# Mutating a nanobody against a HEAT repeat protein

Target, a HEAT repeat domain-containing protein from Chloroflexota: MTNRRLVEYHIERLKNKNPEVRKKSIEELRLLNDPAALPALEQVFRTDPEEEVRVAAQAAGREIYFNNRSKP

Starting nanobody: QVQLVESGGGLVQAGGTLKLSCAASGSTSNIKVMAWYRQAPGKQRELVASIDFFGATKYADSVKGRFTISKDNAENTLYLRMNSLKPEDTAVYYCKASVYLSGREYDYWGQGTQVTVSS

Here is the predicted structure of the unmutated complex.
């Protein structure tokens, strides 16, 4: 099993109605550092009703993007 | 492919204001960062301001508090509002779009627009 299955698990938990669960899964996605999470984190940033969740998604998504973009 | 067209440059007196626009067209859905760069004669091109797909902004120290970057996602247009312009802001200003595909970042550049600030 790859870390990709764990990424997918946490992406699904971004739909949980408890914002604390969503924030926890955002942190797990940050730690997994897989750019496959970027579309979901962008969606959370644009649409999540809770500011704390949107801020967390922004921070995690930016970290993942800048860590994984192609380098010379 | 992404095409970028800048506009809004010109001649302005010190202390003045200009607003630059950069219209993006083509395959714009994968743009992750848009930025303004500038290049004065005899100098290297430098970052002025950037905005990423999460809306986070970054500014060069020399322009903080005077310049504001913003993006209209519906029109795929990047803006730079420049207040309190100084002669040292004189440069060609370039729009850049960074596209992330398949683990790689591709950069696209506009042709540039001249900004000249007279004393």
């Amino acid at each position: 099993m790859t870390n990709r299955r764990l990424v997918e698990y946490h992406i699904e938990r971004l739909k949980n109605k408890n914002p604390e669960v969503r924030k926890k899964s955002i942190e797990e996605l940050r730690l997994l550092n897989d750019p496959a999470a970027l579309p979901a984190l962008e969606q959370v940033f644009r649409t999540d009703p809770e500011e704390e969740v949107r801020v967390a998604a922004q921070a995690a998504g930016r970290e993942i993007y800048f860590n994984n973009r192609s380098k010379p | 492919q992404v095409q970028l067209v800048e506009s809004g440059g010109g001649l302005v007196q010190a202390g003045g204001t200009l607003k630059l626009s950069c219209a993006a067209s083509g395959s714009t859905s994968n743009i992750k960062v848009m930025a303004w760069y500038r290049q004065a004669p005899g100098k290297q091109r430098e970052l002025v301001a950037s905005i990423d797909f999460f809306g986070a902004t970054k500014y060069a120290d020399s322009v903080k508090g005077r310049f504001t970057i913003s993006k209209d996602n519906a029109e795929n247009t990047l803006y730079l509002r420049m207040n309190s312009l100084k002669p040292e802001d004189t440069a060609v200003y370039y729009c850049k779009a960074s596209v992330y595909l398949s683990g790689r970042e591709y950069d696209y550049w506009g042709q540039g627009t001249q900004v000249t600030v007279s004393s």

The target site is mostly helical, running from Pro35 to Arg46 and from Ala57 to Asn68, followed by a loop carrying Arg69 and Ser70. It mixes hydrophobic side chains with charged ones.

All structures and binding effects here come from computation, not experiment. Numbering is sequential along each chain, with no antibody scheme. Each design mutates the current lead, initially the starting nanobody, and is compared with it.

## Phe54Ile/Gly55Ser

Problem: In CDR2, Phe54 nestles among target Leu41, Glu42, Phe45, Gln58, Gly61 and Arg62, while Gly55 has no lasting contact. Does Phe54Ile/Gly55Ser disrupt association?

Solution: Yes, predicted association is disrupted, and no reliable pose emerges. Branched isoleucine may fill this pocket poorly, though serine could share the blame.

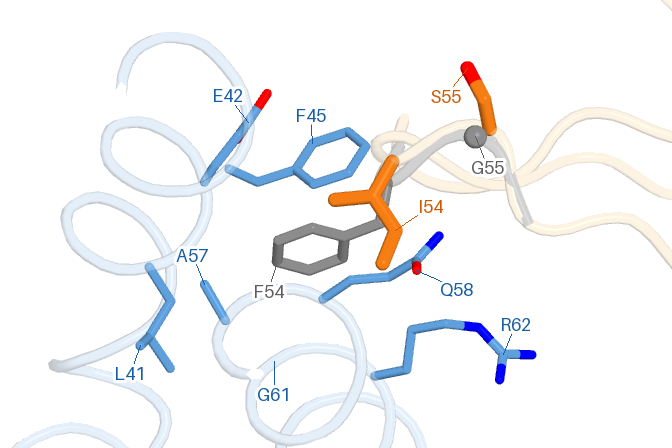
Phe54Ile/Gly55Ser overlaid on the earlier pose near target Leu41, Phe45 and Arg62, with old side chains gray, new ones orange and target residues blue. Each close-up shows one of several predicted models, with close polar atoms joined by dashes; a bond that most other predictions lack is treated as absent in the text.

## Ala56Gly/Tyr100Phe

Problem: Ala56 touches target Arg62, and Tyr100 in CDR3 rests on target Pro35, Tyr65 and Arg69. Is Ala56Gly/Tyr100Phe a weaker or stronger partner?

Solution: Stronger, the prediction says, and it becomes the current lead. Gly56 lets go of Arg62, while Phe100 adds target Leu38 and Asn68. Shedding the hydroxyl may suit this largely nonpolar patch.

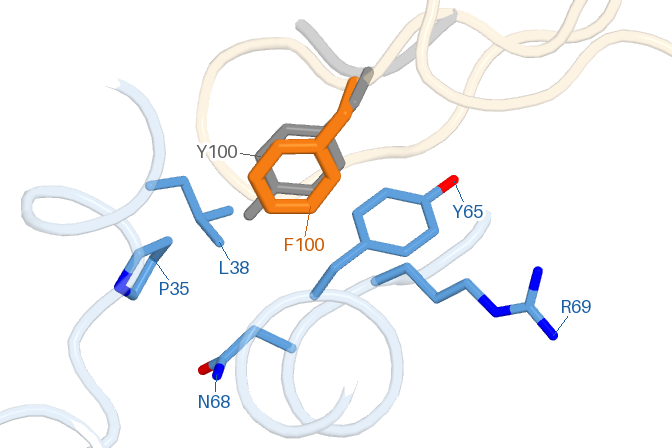
Tyr100Phe beside target Pro35, Leu38 and Tyr65.

## Lys32Ala/Phe53Ser

Problem: Lys32 in CDR1 forms a salt bridge with target Glu42 and touches Tyr65. Phe53 contacts both and makes a backbone hydrogen bond with target Arg46. Does Lys32Ala/Phe53Ser strengthen or weaken the complex?

Solution: It weakens the modelled complex, leaving the pose uncertain. Trimming both side chains may remove too much contact with nothing to compensate.

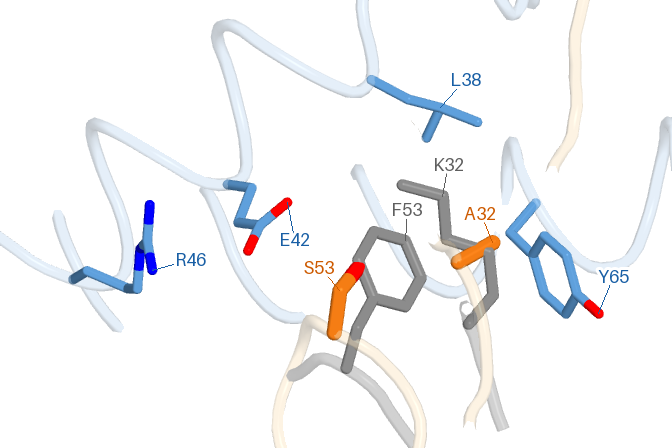
Lys32Ala/Phe53Ser near target Glu42, Arg46 and Tyr65.

## Asp52Gly/Phe53Asn

Problem: Asp52 forms a salt bridge with target Arg62, and Phe53 leans on target Glu42 and Tyr65. Is Asp52Gly/Phe53Asn tolerated without loss of affinity?

Solution: No, predicted affinity falls sharply, with no dependable pose. Glycine cannot pair with arginine, which is one plausible cause.

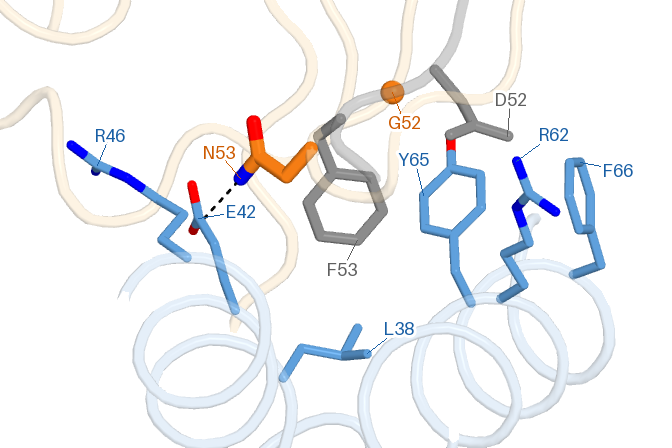
Asp52Gly/Phe53Asn near target Glu42, Arg62 and Tyr65.

## Phe53Arg/Phe54Tyr

Problem: Phe53 lies against target Glu42 and Tyr65, and Phe54 fills the neighbouring pocket. What's the likely effect of Phe53Arg/Phe54Tyr?

Solution: Likely a large loss in binding, and the pose is unresolved. Arginine might be repelled by target Arg46, and tyrosine's hydroxyl might be costly to bury.

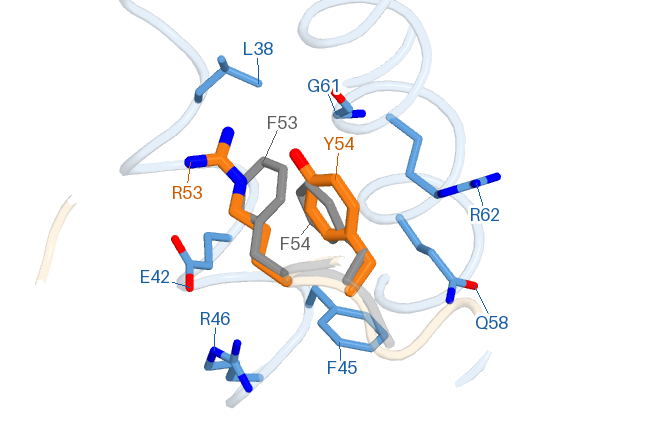
Phe53Arg/Phe54Tyr overlaid on the earlier pose near target Glu42, Phe45 and Arg46.

## Phe53Ser/Gly55Asp

Problem: Phe53 meets target Glu42, Arg46 and Tyr65, whereas Gly55 holds nothing steadily. Does Phe53Ser/Gly55Asp make the association less stable?

Solution: No, the computed association becomes more stable, and this design takes the lead. Ser53 keeps the backbone bond to Arg46. Asp55 touches target Phe45 and forms a salt bridge with Arg46, while Phe54 gains target Leu38. The new charge pair may more than repay the lost ring.

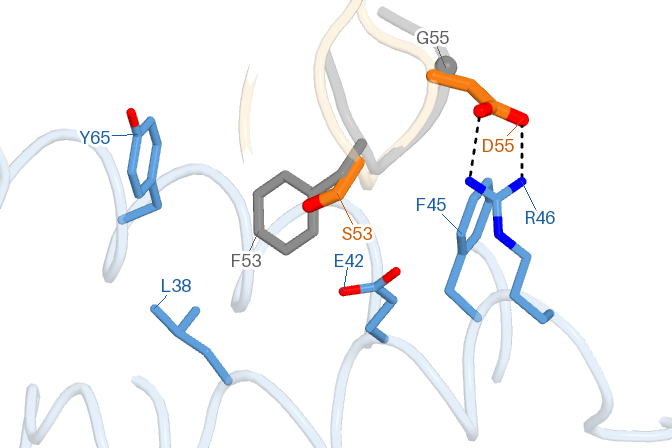
Phe53Ser/Gly55Asp near target Phe45 and Arg46.

## Lys32Ala/Val33Ala

Problem: Both Lys32 and Val33 touch target Tyr65, and the lysine pairs with target Glu42. Does Lys32Ala/Val33Ala disrupt association?

Solution: No, predicted association is promoted, giving a new lead. The Glu42 salt bridge goes, but both alanines still touch Tyr65. Binder Asp52 now reaches Tyr65 too, and Ser53 meets Glu42. Binder Glu105 trades its hydrogen bond with Tyr65 for one with the target's Ser70 backbone, and Phe100 slips off Arg69.

Smaller side chains may let the loops settle differently. Ala32 and Ser53 fared worse together earlier, so their value seems to depend on their neighbours.

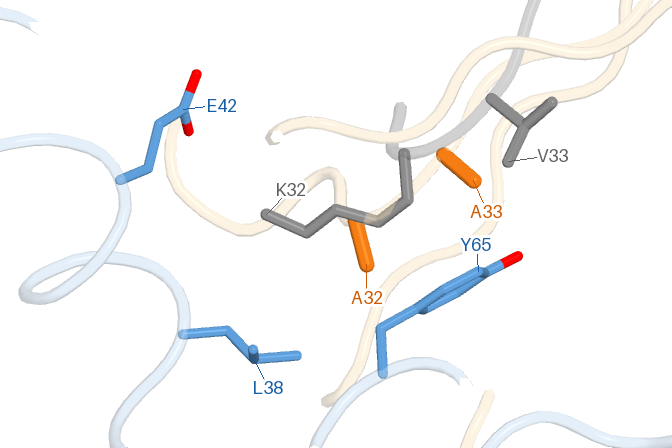
Lys32Ala/Val33Ala near target Glu42 and Tyr65.

## Asn30Arg/Thr57Ile

Problem: Asn30 only grazes target Pro39, and Thr57 has no stable contact. Is Asn30Arg/Thr57Ile a weaker or stronger partner?

Solution: Apparently neither, by prediction, so the current lead stays. Arg30 still just brushes Pro39 and Ile57 engages nothing, as might be expected at the interface's fringe.

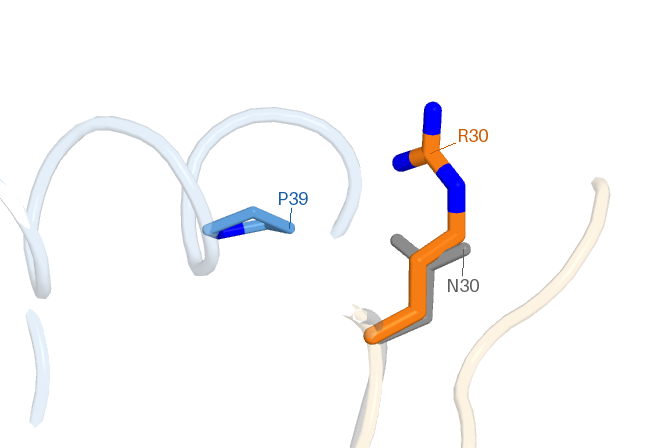
Asn30Arg beside target Pro39.

## Phe54Tyr/Glu105Lys

Problem: Phe54 occupies its pocket, while Glu105 touches target Arg69 and hydrogen-bonds to Ser70. Does Phe54Tyr/Glu105Lys strengthen or weaken the complex?

Solution: It greatly weakens the predicted complex. Tyr54 keeps its packing and even adds hydrogen bonds to the backbone of target Leu38 and Glu42. Lys105 loses Ser70 and bonds to the Arg69 backbone instead. Placing a positive charge beside arginine may hurt, and tyrosine's new bonds may not repay burying its hydroxyl.

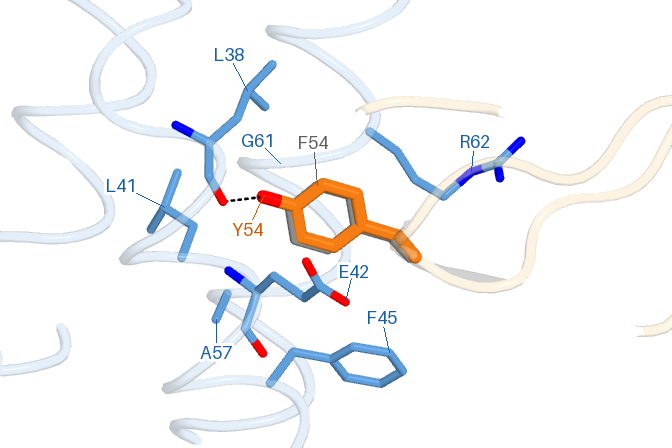
Phe54Tyr among target Leu38, Glu42 and Phe45.

## Asp52Pro/Phe100Leu

Problem: Asp52 pairs with target Arg62, and Phe100 covers target Pro35, Leu38, Tyr65 and Asn68. Is Asp52Pro/Phe100Leu tolerated without loss of affinity?

Solution: No, much of the predicted affinity is lost, along with any trustworthy pose. Proline removes the charge and could distort CDR2, while leucine offers less surface than a ring.

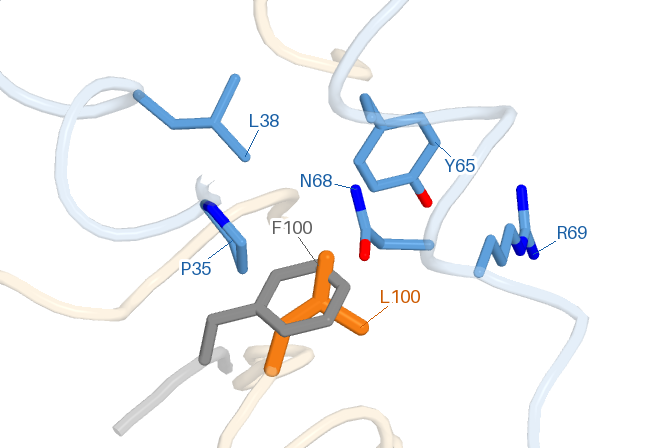
Phe100Leu near target Pro35, Leu38 and Tyr65.

## Asp52Met/Ser53Arg

Problem: Asp52 contacts target Arg62 and Tyr65, and Ser53 contacts target Glu42 and Arg46. What's the likely effect of Asp52Met/Ser53Arg?

Solution: Likely a steep drop in binding, with no clear pose. Removing an acid and adding a base probably suits the target's two nearby arginines badly.

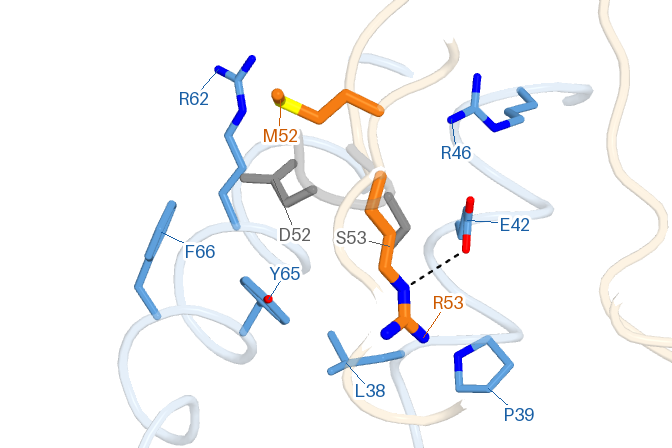
Asp52Met/Ser53Arg near target Glu42, Arg46 and Arg62.

## Phe54Leu/Phe100Asn

Problem: Phe54 sits in the pocket beside target Phe45, and Phe100 on the patch around target Pro35. Does Phe54Leu/Phe100Asn make the association less stable?

Solution: Yes, the modelled association becomes far less stable and its geometry uncertain. Losing both rings presumably sacrifices much of the hydrophobic packing.

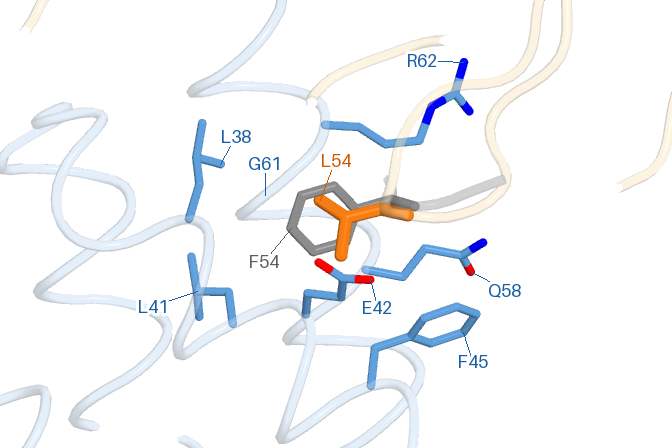
Phe54Leu among target Leu41, Phe45 and Gly61.

## Asp52Glu/Glu105Asp

Problem: Asp52 pairs with target Arg62, and Glu105 holds the target loop at Arg69 and Ser70. Does Asp52Glu/Glu105Asp disrupt association?

Solution: Yes, predicted association is severely disrupted, and no pose is convincing. Both charges survive, so side-chain length seems to matter at one position or both.

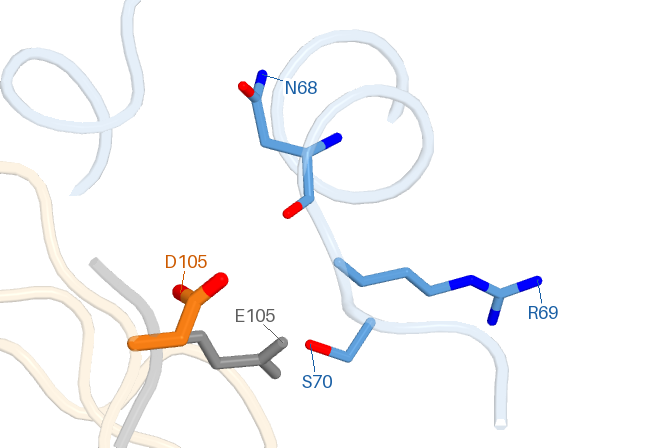
Glu105Asp overlaid on the earlier pose near target Asn68, Arg69 and Ser70.

## Gly56Ser/Phe100Ile

Problem: Gly56 skims target Arg62, and Phe100 spans target Pro35, Leu38, Tyr65 and Asn68. Is Gly56Ser/Phe100Ile a weaker or stronger partner?

Solution: Weaker, it appears from the model. Ser56 rests against Arg62, which also gains a backbone hydrogen bond with binder Phe54. Ile100 picks up target Arg69 but loses Leu38, suggesting that the ring's reach matters.

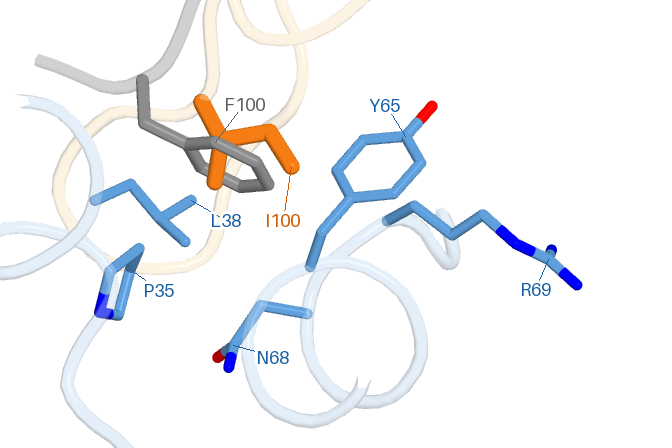
Phe100Ile near target Pro35, Leu38 and Arg69.

## Asp52Asn/Phe100Leu

Problem: Asp52 supplies the charge partner for target Arg62, and Phe100 packs around target Leu38 and Tyr65. Does Asp52Asn/Phe100Leu strengthen or weaken the complex?

Solution: It weakens the computed complex substantially. Asn52 keeps its contact with Tyr65 but loses the salt bridge, and Leu100 only skims the patch. Binder Lys71 also ends up near the like-charged target Arg46. Any of these could contribute.

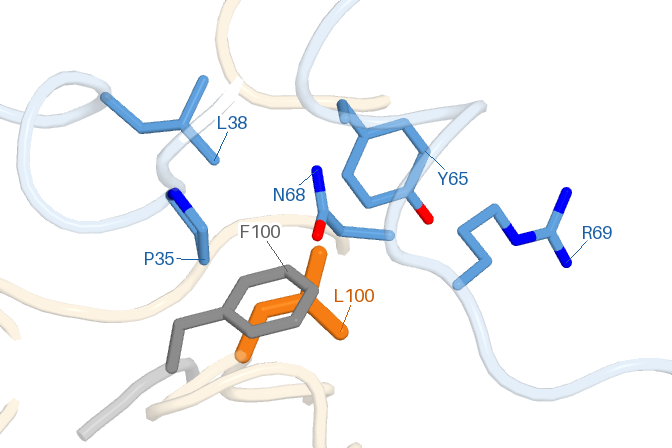
Phe100Leu beside target Leu38, Tyr65 and Asn68.

## Asn30Arg/Ser98Leu

Problem: Asn30 brushes target Pro39, and Ser98 makes no consistent contact. Is Asn30Arg/Ser98Leu tolerated without loss of affinity?

Solution: Yes, and predicted affinity even improves, making this the current lead. Arg30 stays marginal, Leu98 lightly touches target Tyr65, and Phe100 regains target Arg69. Arg30 appeared earlier in a neutral design, which points tentatively to leucine, but such light contacts hardly explain the gain.

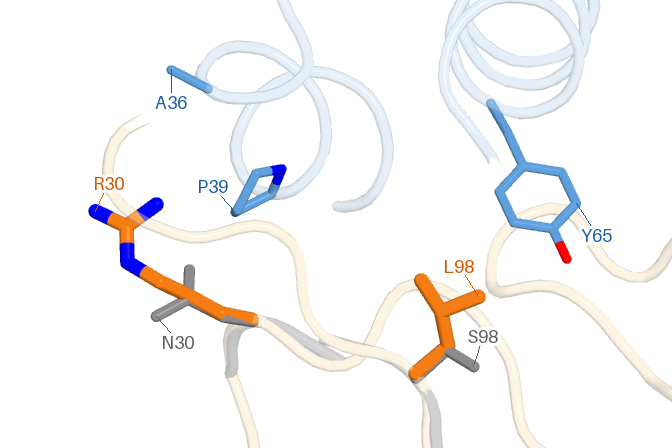
Asn30Arg/Ser98Leu near target Pro39 and Tyr65.

## What this target wants

The best design carries Asn30Arg/Lys32Ala/Val33Ala/Phe53Ser/Gly55Asp/Ala56Gly/Ser98Leu/Tyr100Phe. It is predicted to bind far better than the start, with a confidently modelled interface.

Final nanobody: QVQLVESGGGLVQAGGTLKLSCAASGSTSRIAAMAWYRQAPGKQRELVASIDSFDGTKYADSVKGRFTISKDNAENTLYLRMNSLKPEDTAVYYCKALVFLSGREYDYWGQGTQVTVSS

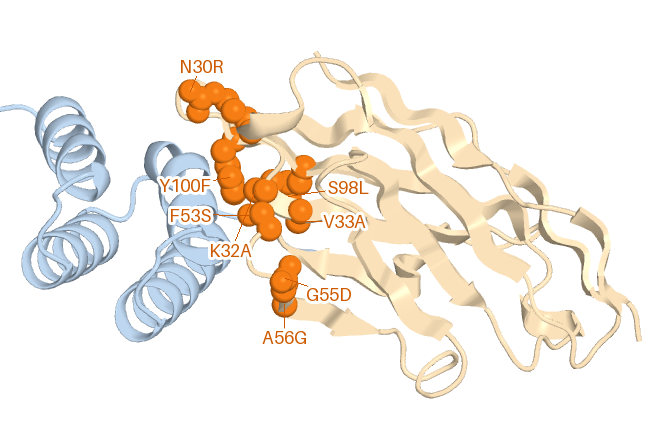
The final complex, with the target pale blue, the binder pale orange and mutated side chains as orange spheres.

Mutations always came in pairs, so individual preferences are inferences. The predictions favor two phenylalanines on the binder: Phe54 in the pocket lined by target Leu38, Leu41, Phe45 and Gly61, and Phe100 across target Pro35, Leu38 and Tyr65.

Around these rings, they favor three acids: Asp52 pairing with target Arg62, Asp55 pairing with target Arg46, and Glu105 holding target Arg69 and Ser70. Alongside Asp55, small residues suit binder positions 32, 33 and 53, and leucine at 98 may help.

The predictions argue against replacing either phenylalanine, even with leucine or isoleucine, and against neutralizing or resizing Asp52. Avoid shortening Glu105 too, or putting a positive charge at binder position 53 or 105, where it faces the target's arginines.